Target, a thiamine phosphate synthase/TenI domain-containing protein from Oceanicaulis: MPALFCLSDPDRTPDLMALAHALPAGVGLILRTFGKPEIRQQADDVVRLRHQAGGMCLISADPDLARQAGADGVHWPERLLTGANVRRTQGLVSTSAHSPQALRRAGRLADLAFVSTVFPSHSPSATRPMGPFRLAAHAARSTLPVYALGGMTSRTIRRLENLGISGAGAVGALTVSR

Starting design, a 67-residue minibinder: MKSPEERLKALFSGKITEKEYLAFFIKEVEKDYKSYVEDIKESGINEEKELKKSKDLFERIVKKLRQ

The site centred on target Pro132, Phe133 and Arg134, at the start of a helix running on to Arg141. Beside them lay the target's Phe119 loop and an arginine-rich stretch from Thr153 to Leu163. The binder's second and third helices surrounded target Phe133, while its first reached the edge of the site. All structures and binding effects here were computed, not measured, and each verdict reflects how a structure predictor rated the interface.

The first trial swapped lysine 53 to tryptophan in the binder's third helix, where the lysine had no steady contact with the target. The variant was predicted to bind more tightly and became the template for further swaps. Trp53 lay against target Ala137, Ala140 and Arg141, although binder Ser54 and Leu57 lost some packing. Small alanines leave room on a helix surface, and the broad indole probably covered that exposed patch.

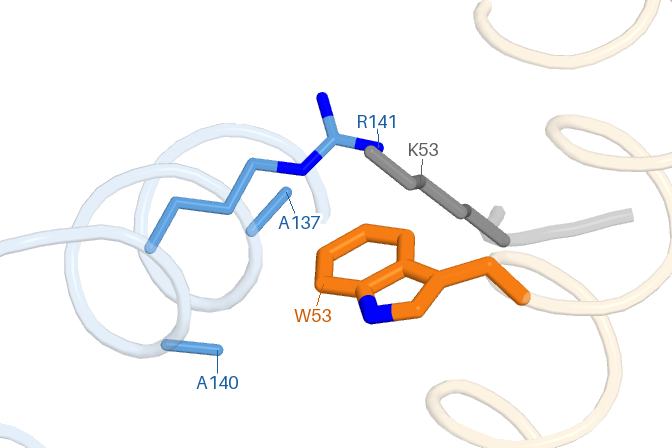
Lysine 53 to tryptophan beside target Ala137, Ala140 and Arg141, with the old side chain gray, the new one orange and target residues blue. Only one of the repeated predictions is pictured each time, with dashes for its possible hydrogen bonds; the text counts only contacts that most of the models share.

Next came leucine 11 to tyrosine, at a first-helix position that rested on target Arg155. Predicted binding was about the same, so the template kept leucine. The tyrosine met target Thr153 instead, and binder Glu18 gained a salt bridge to target Arg159, apparently an even trade.

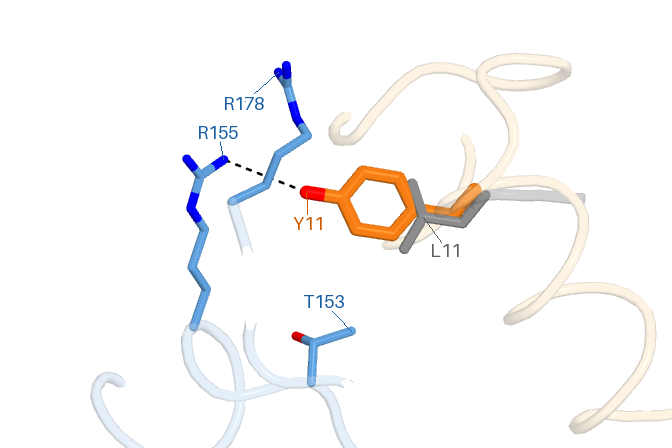
Leucine 11 to tyrosine near target Thr153, Arg155 and Arg178, with the old binder overlaid on the new pose.

Serine 54 to alanine altered a third-helix residue that only grazed target Phe133. The swap was predicted to be harmless, with no advantage, and was not kept. Alanine did pack against the ring, but so small a side chain presumably buried little extra surface.

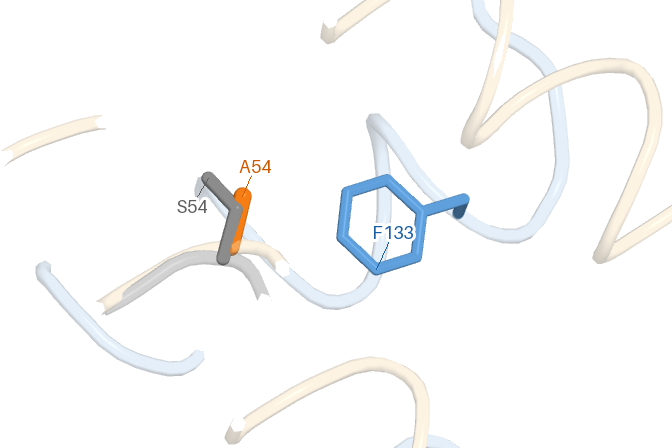
Serine 54 to alanine beside target Phe133.

Near the binder's C-terminus, leucine 65 to valine shortened a side chain touching target Arg159 and Asn162. It was predicted to be tolerated, and the template stood. Valine retained only the Asn162 contact, while binder Asp39 paired with target Arg128 and binder Ser54 settled against target Phe133. Either the lost contact mattered little or these gains offset it.

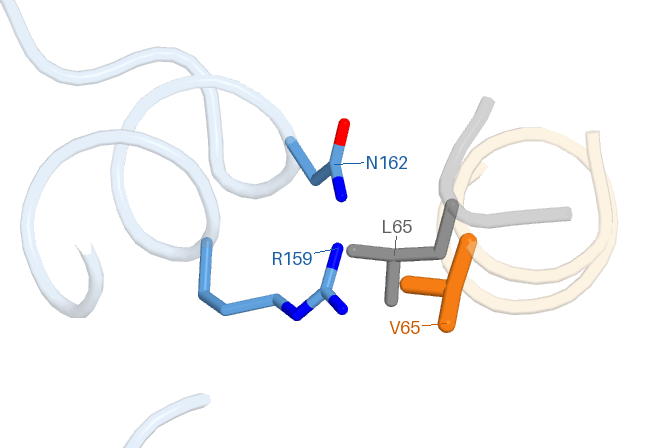
Leucine 65 to valine with target Arg159 and Asn162.

Valine 29 to tryptophan changed a second-helix residue seated on target Pro132 and Phe133. This variant was predicted to bind far worse and was dropped. The model could not place it with confidence, so no new contacts could be trusted. Most likely the indole was too large for this closely fitted spot.

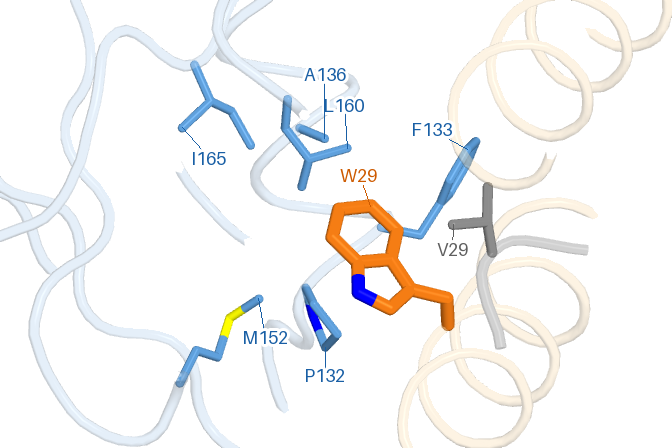
Valine 29 to tryptophan with target Pro132, Phe133, Ala136, Met152, Leu160 and Ile165.

Further along that helix, serine 35 to aspartate replaced a hydrogen-bond partner of target Arg134. The calculation was indifferent, and serine stayed. Aspartate only brushed target Arg128 and Arg134. Binder Asp32 and Asp39 had paired with that Arg134 from the start, so another acid may have had little to add.

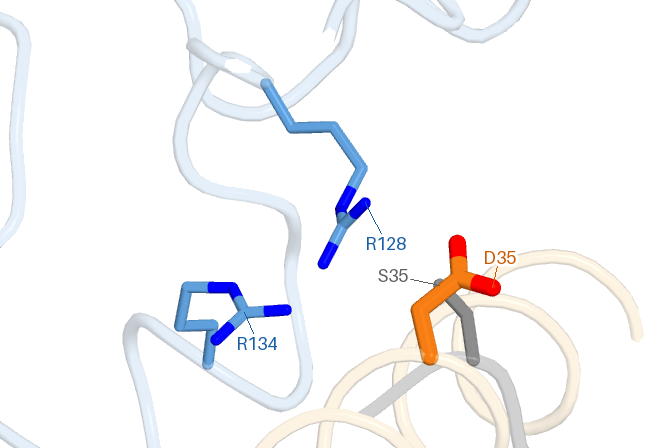
Serine 35 to aspartate near target Arg128 and Arg134.

Phenylalanine 12 to tryptophan enlarged a first-helix ring that leaned on target Thr153 and Arg155. Predicted binding hardly moved, leaving the template as it was. Tryptophan packed against and hydrogen-bonded to Thr153 but left Arg155, and binder Tyr21 gained packing on target Thr156. The larger ring seemed to redistribute contacts without any net benefit.

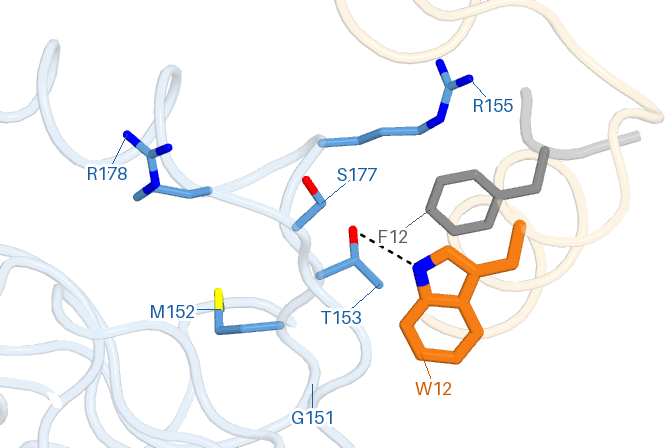
Phenylalanine 12 to tryptophan with target Gly151, Met152, Thr153, Arg155, Ser177 and Arg178.

In the second helix, tyrosine 21 to glutamate replaced a ring that made only glancing contact with target Thr156 and Arg159. The calculation favored the swap, and it joined Trp53 in the template. The binder shifted, with Glu21 packing against target Arg155 and forming salt bridges to both Arg155 and Arg158, while binder Phe12 came off Arg155. An acid plausibly suited this positively charged stretch better than a loosely held aromatic.

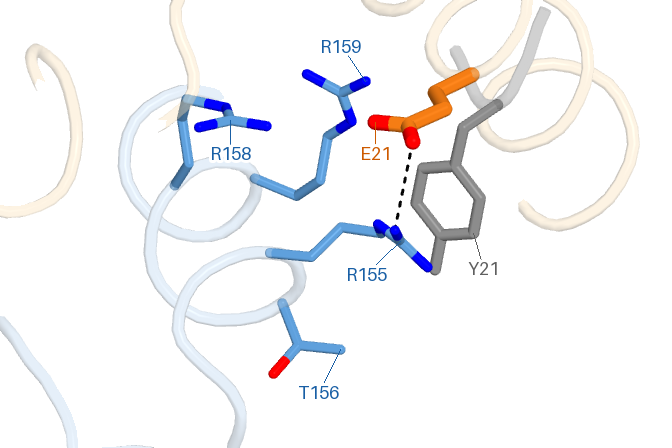
Tyrosine 21 to glutamate among target Arg155, Thr156, Arg158 and Arg159.

Glutamate 5 to tyrosine involved a first-helix position with no consistent target partner. The variant was predicted to bind about equally well and was set aside. Tyrosine was modelled against a different, largely hydrophobic patch of target Cys6, Leu19, Leu23, Pro24, Val27 and Leu174, and binder residues 6 to 8 also gained contacts. The contacts did not explain why this brought no benefit, a reminder that more touching need not mean better predicted binding.

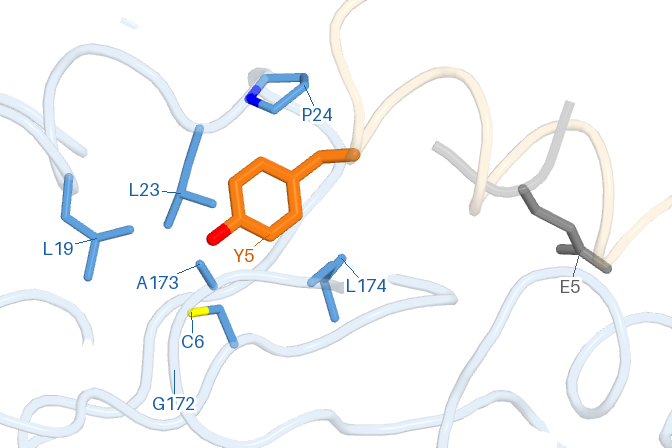
Glutamate 5 to tyrosine near target Cys6, Leu19, Leu23, Pro24 and Leu174, with the old binder overlaid on the new pose.

Phenylalanine 12 to glutamate revisited a binder ring that by now only skimmed target Arg158. This was predicted to be advantageous and was carried into the template. Glu12 had no steady contact of its own, but the pose moved, bringing binder Pro4 onto target Phe119 and Thr156, and binder Leu8 onto target Thr153. Meanwhile binder Glu21 lost its salt bridge to target Arg155, and binder Phe25 left target Pro132 and Leu163. The benefit was probably indirect, from reseating the first helix or adding negative charge near a basic surface.

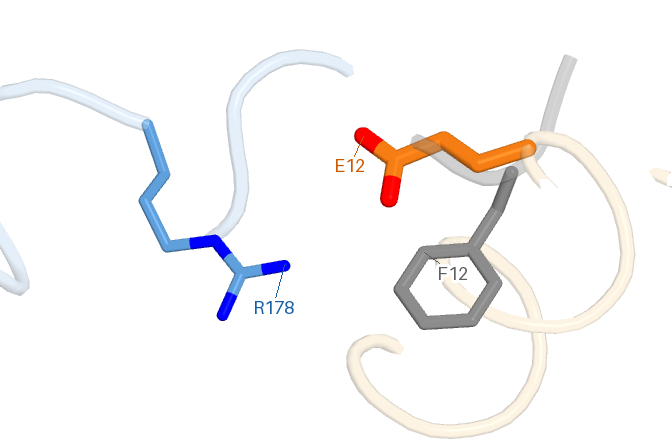
Phenylalanine 12 to glutamate with target Arg178, the old binder overlaid on the new pose.

Phenylalanine 25 to tyrosine added a hydroxyl to a second-helix ring nestled among target Phe119, Thr156 and Arg159. The variant was predicted to bind more weakly, so phenylalanine remained. Tyrosine held only Arg159, and binder Pro4, Leu8 and Glu21 lost their packing on target Thr156, Thr153 and Arg155, respectively. A hydroxyl needs space and a hydrogen-bond partner, which this spot may not have offered.

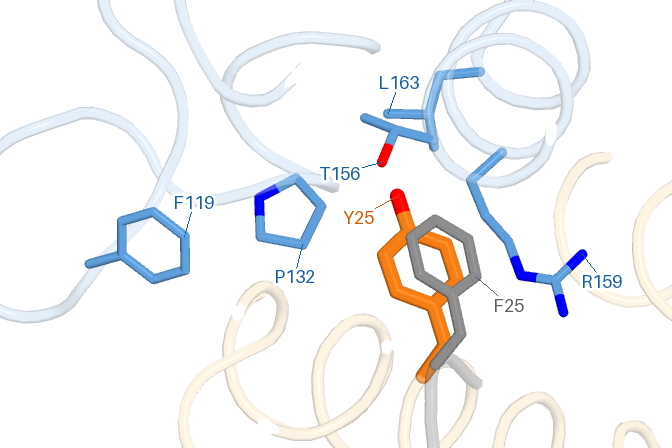
Phenylalanine 25 to tyrosine with target Phe119, Pro132, Thr156, Arg159 and Leu163.

One turn along, glutamate 28 to leucine replaced a side chain lying across target Phe119, Pro120 and Pro132. It was predicted to be harmful and was not retained. Leucine scarcely reached Pro132, and binder Glu21, Phe25 and Leu65 also lost packing. Even with nonpolar partners, glutamate's longer, flexible chain may have fitted where branched leucine could not.

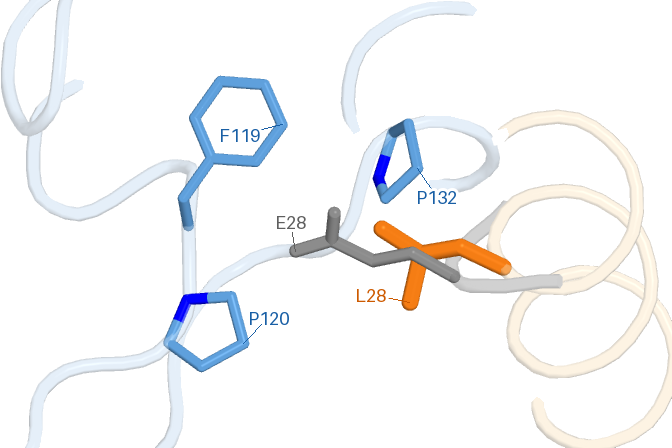
Glutamate 28 to leucine beside target Phe119, Pro120 and Pro132.

In the third helix, phenylalanine 58 to leucine removed an aromatic neighbour of target Phe133. The calculation disfavored it, and the template was unchanged. Leucine still touched Phe133, but binder Pro4 and Phe25 came away from target Thr156, with Phe25 picking up target Pro132. The larger ring probably packed better and helped hold the binder's orientation.

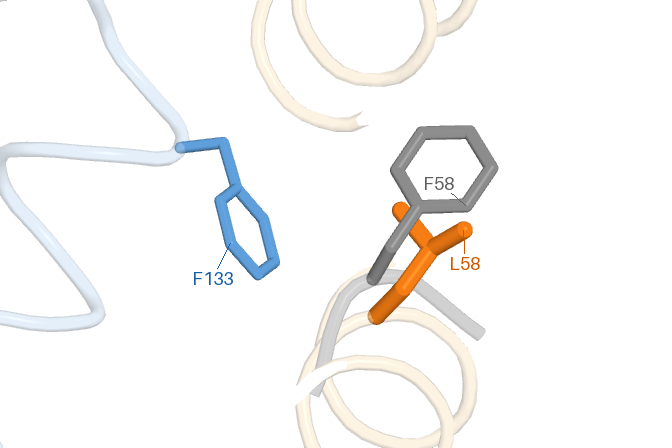
Phenylalanine 58 to leucine against target Phe133.

Glutamate 18 to aspartate shortened a second-helix acid that formed a salt bridge with target Arg155. The variant was predicted to bind worse and was discarded. Aspartate bridged to both target Arg155 and Arg159, and binder Leu11 and Phe25 found new packing. However, binder Pro4 and Phe25 lost target Thr156, and binder Glu21 lost target Arg155. The shorter acid may have won its extra salt bridge at the expense of the surrounding fit.

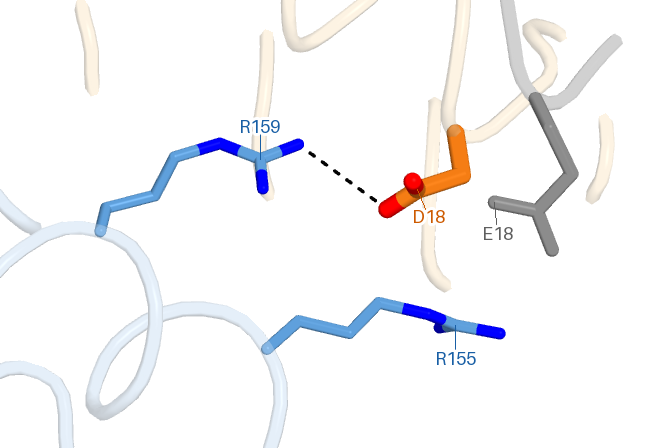
Glutamate 18 to aspartate with target Arg155 and Arg159.

Glutamate 50 to tryptophan replaced the third-helix acid paired with target Arg141. The swap was predicted to be severely damaging, and glutamate stayed. Tryptophan lay against Arg141 without the salt bridge, and the pose changed. Binder Pro4 and Leu8 left target Phe119, Thr156 and Thr153 for Pro120, Pro129 and Ser121. The charge pair may have anchored this end of the interface, though the added bulk could also have been responsible.

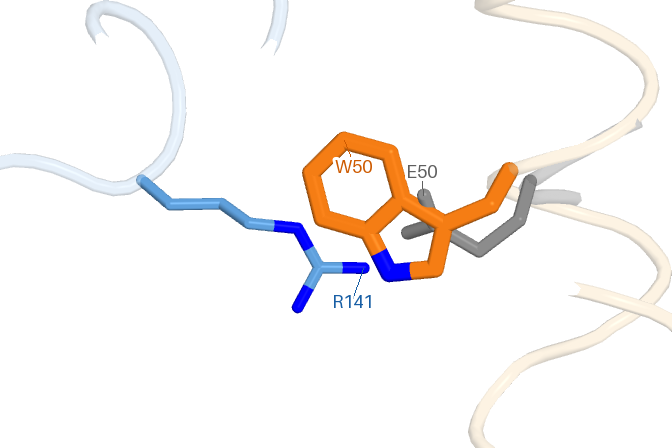
Glutamate 50 to tryptophan beside target Arg141, with the old binder overlaid on the new pose.

The best design combined lysine 53 to tryptophan, tyrosine 21 to glutamate and phenylalanine 12 to glutamate. It was predicted to bind far better than the start, with a confidently modelled interface.

Its sequence: MKSPEERLKALESGKITEKEELAFFIKEVEKDYKSYVEDIKESGINEEKELKWSKDLFERIVKKLRQ

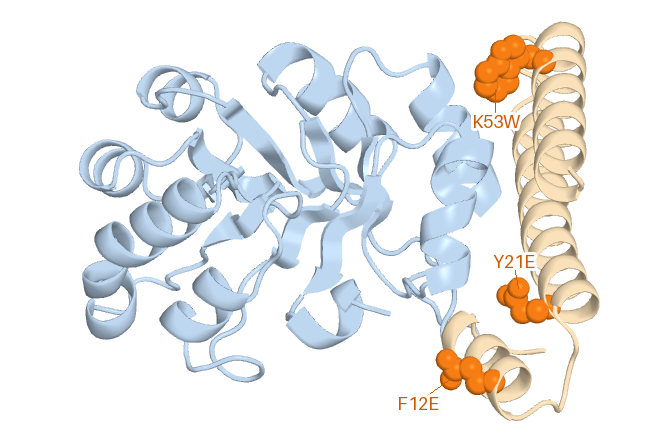
The final complex, with the target pale blue, the binder pale orange and side chains that differ from the start as orange spheres.

Overall, the predictions favored a hydrophobic cradle around target Phe133, built from binder Tyr33, Tyr36, Leu57, Phe58 and Ile61, with Trp53 extending it over target Ala137 and Ala140. Binder Asp32 hydrogen-bonded to the backbone of target Phe133 and Arg134, and joined binder Ser35 and Asp39 in holding that arginine. Many of these positions were never varied, so their importance rests on modelled contacts alone. Toward target Phe119 and Pro132, the preferred binder residues were phenylalanine at 25, glutamate at 28 and compact valine at 29.

Around that core, the predictions favored glutamates: at binder 18 and 21 facing target Arg155 and Arg159, at binder 50 facing target Arg141, and at binder 12 without a direct partner. Binder positions 5, 11, 35, 54 and 65 tolerated the swaps tried, without gain. The calculations argued against a bulky ring at 29 or 50 above all, and also against a hydroxyl on the ring at 25, leucine at 28 or 58, and a shorter acid at 18.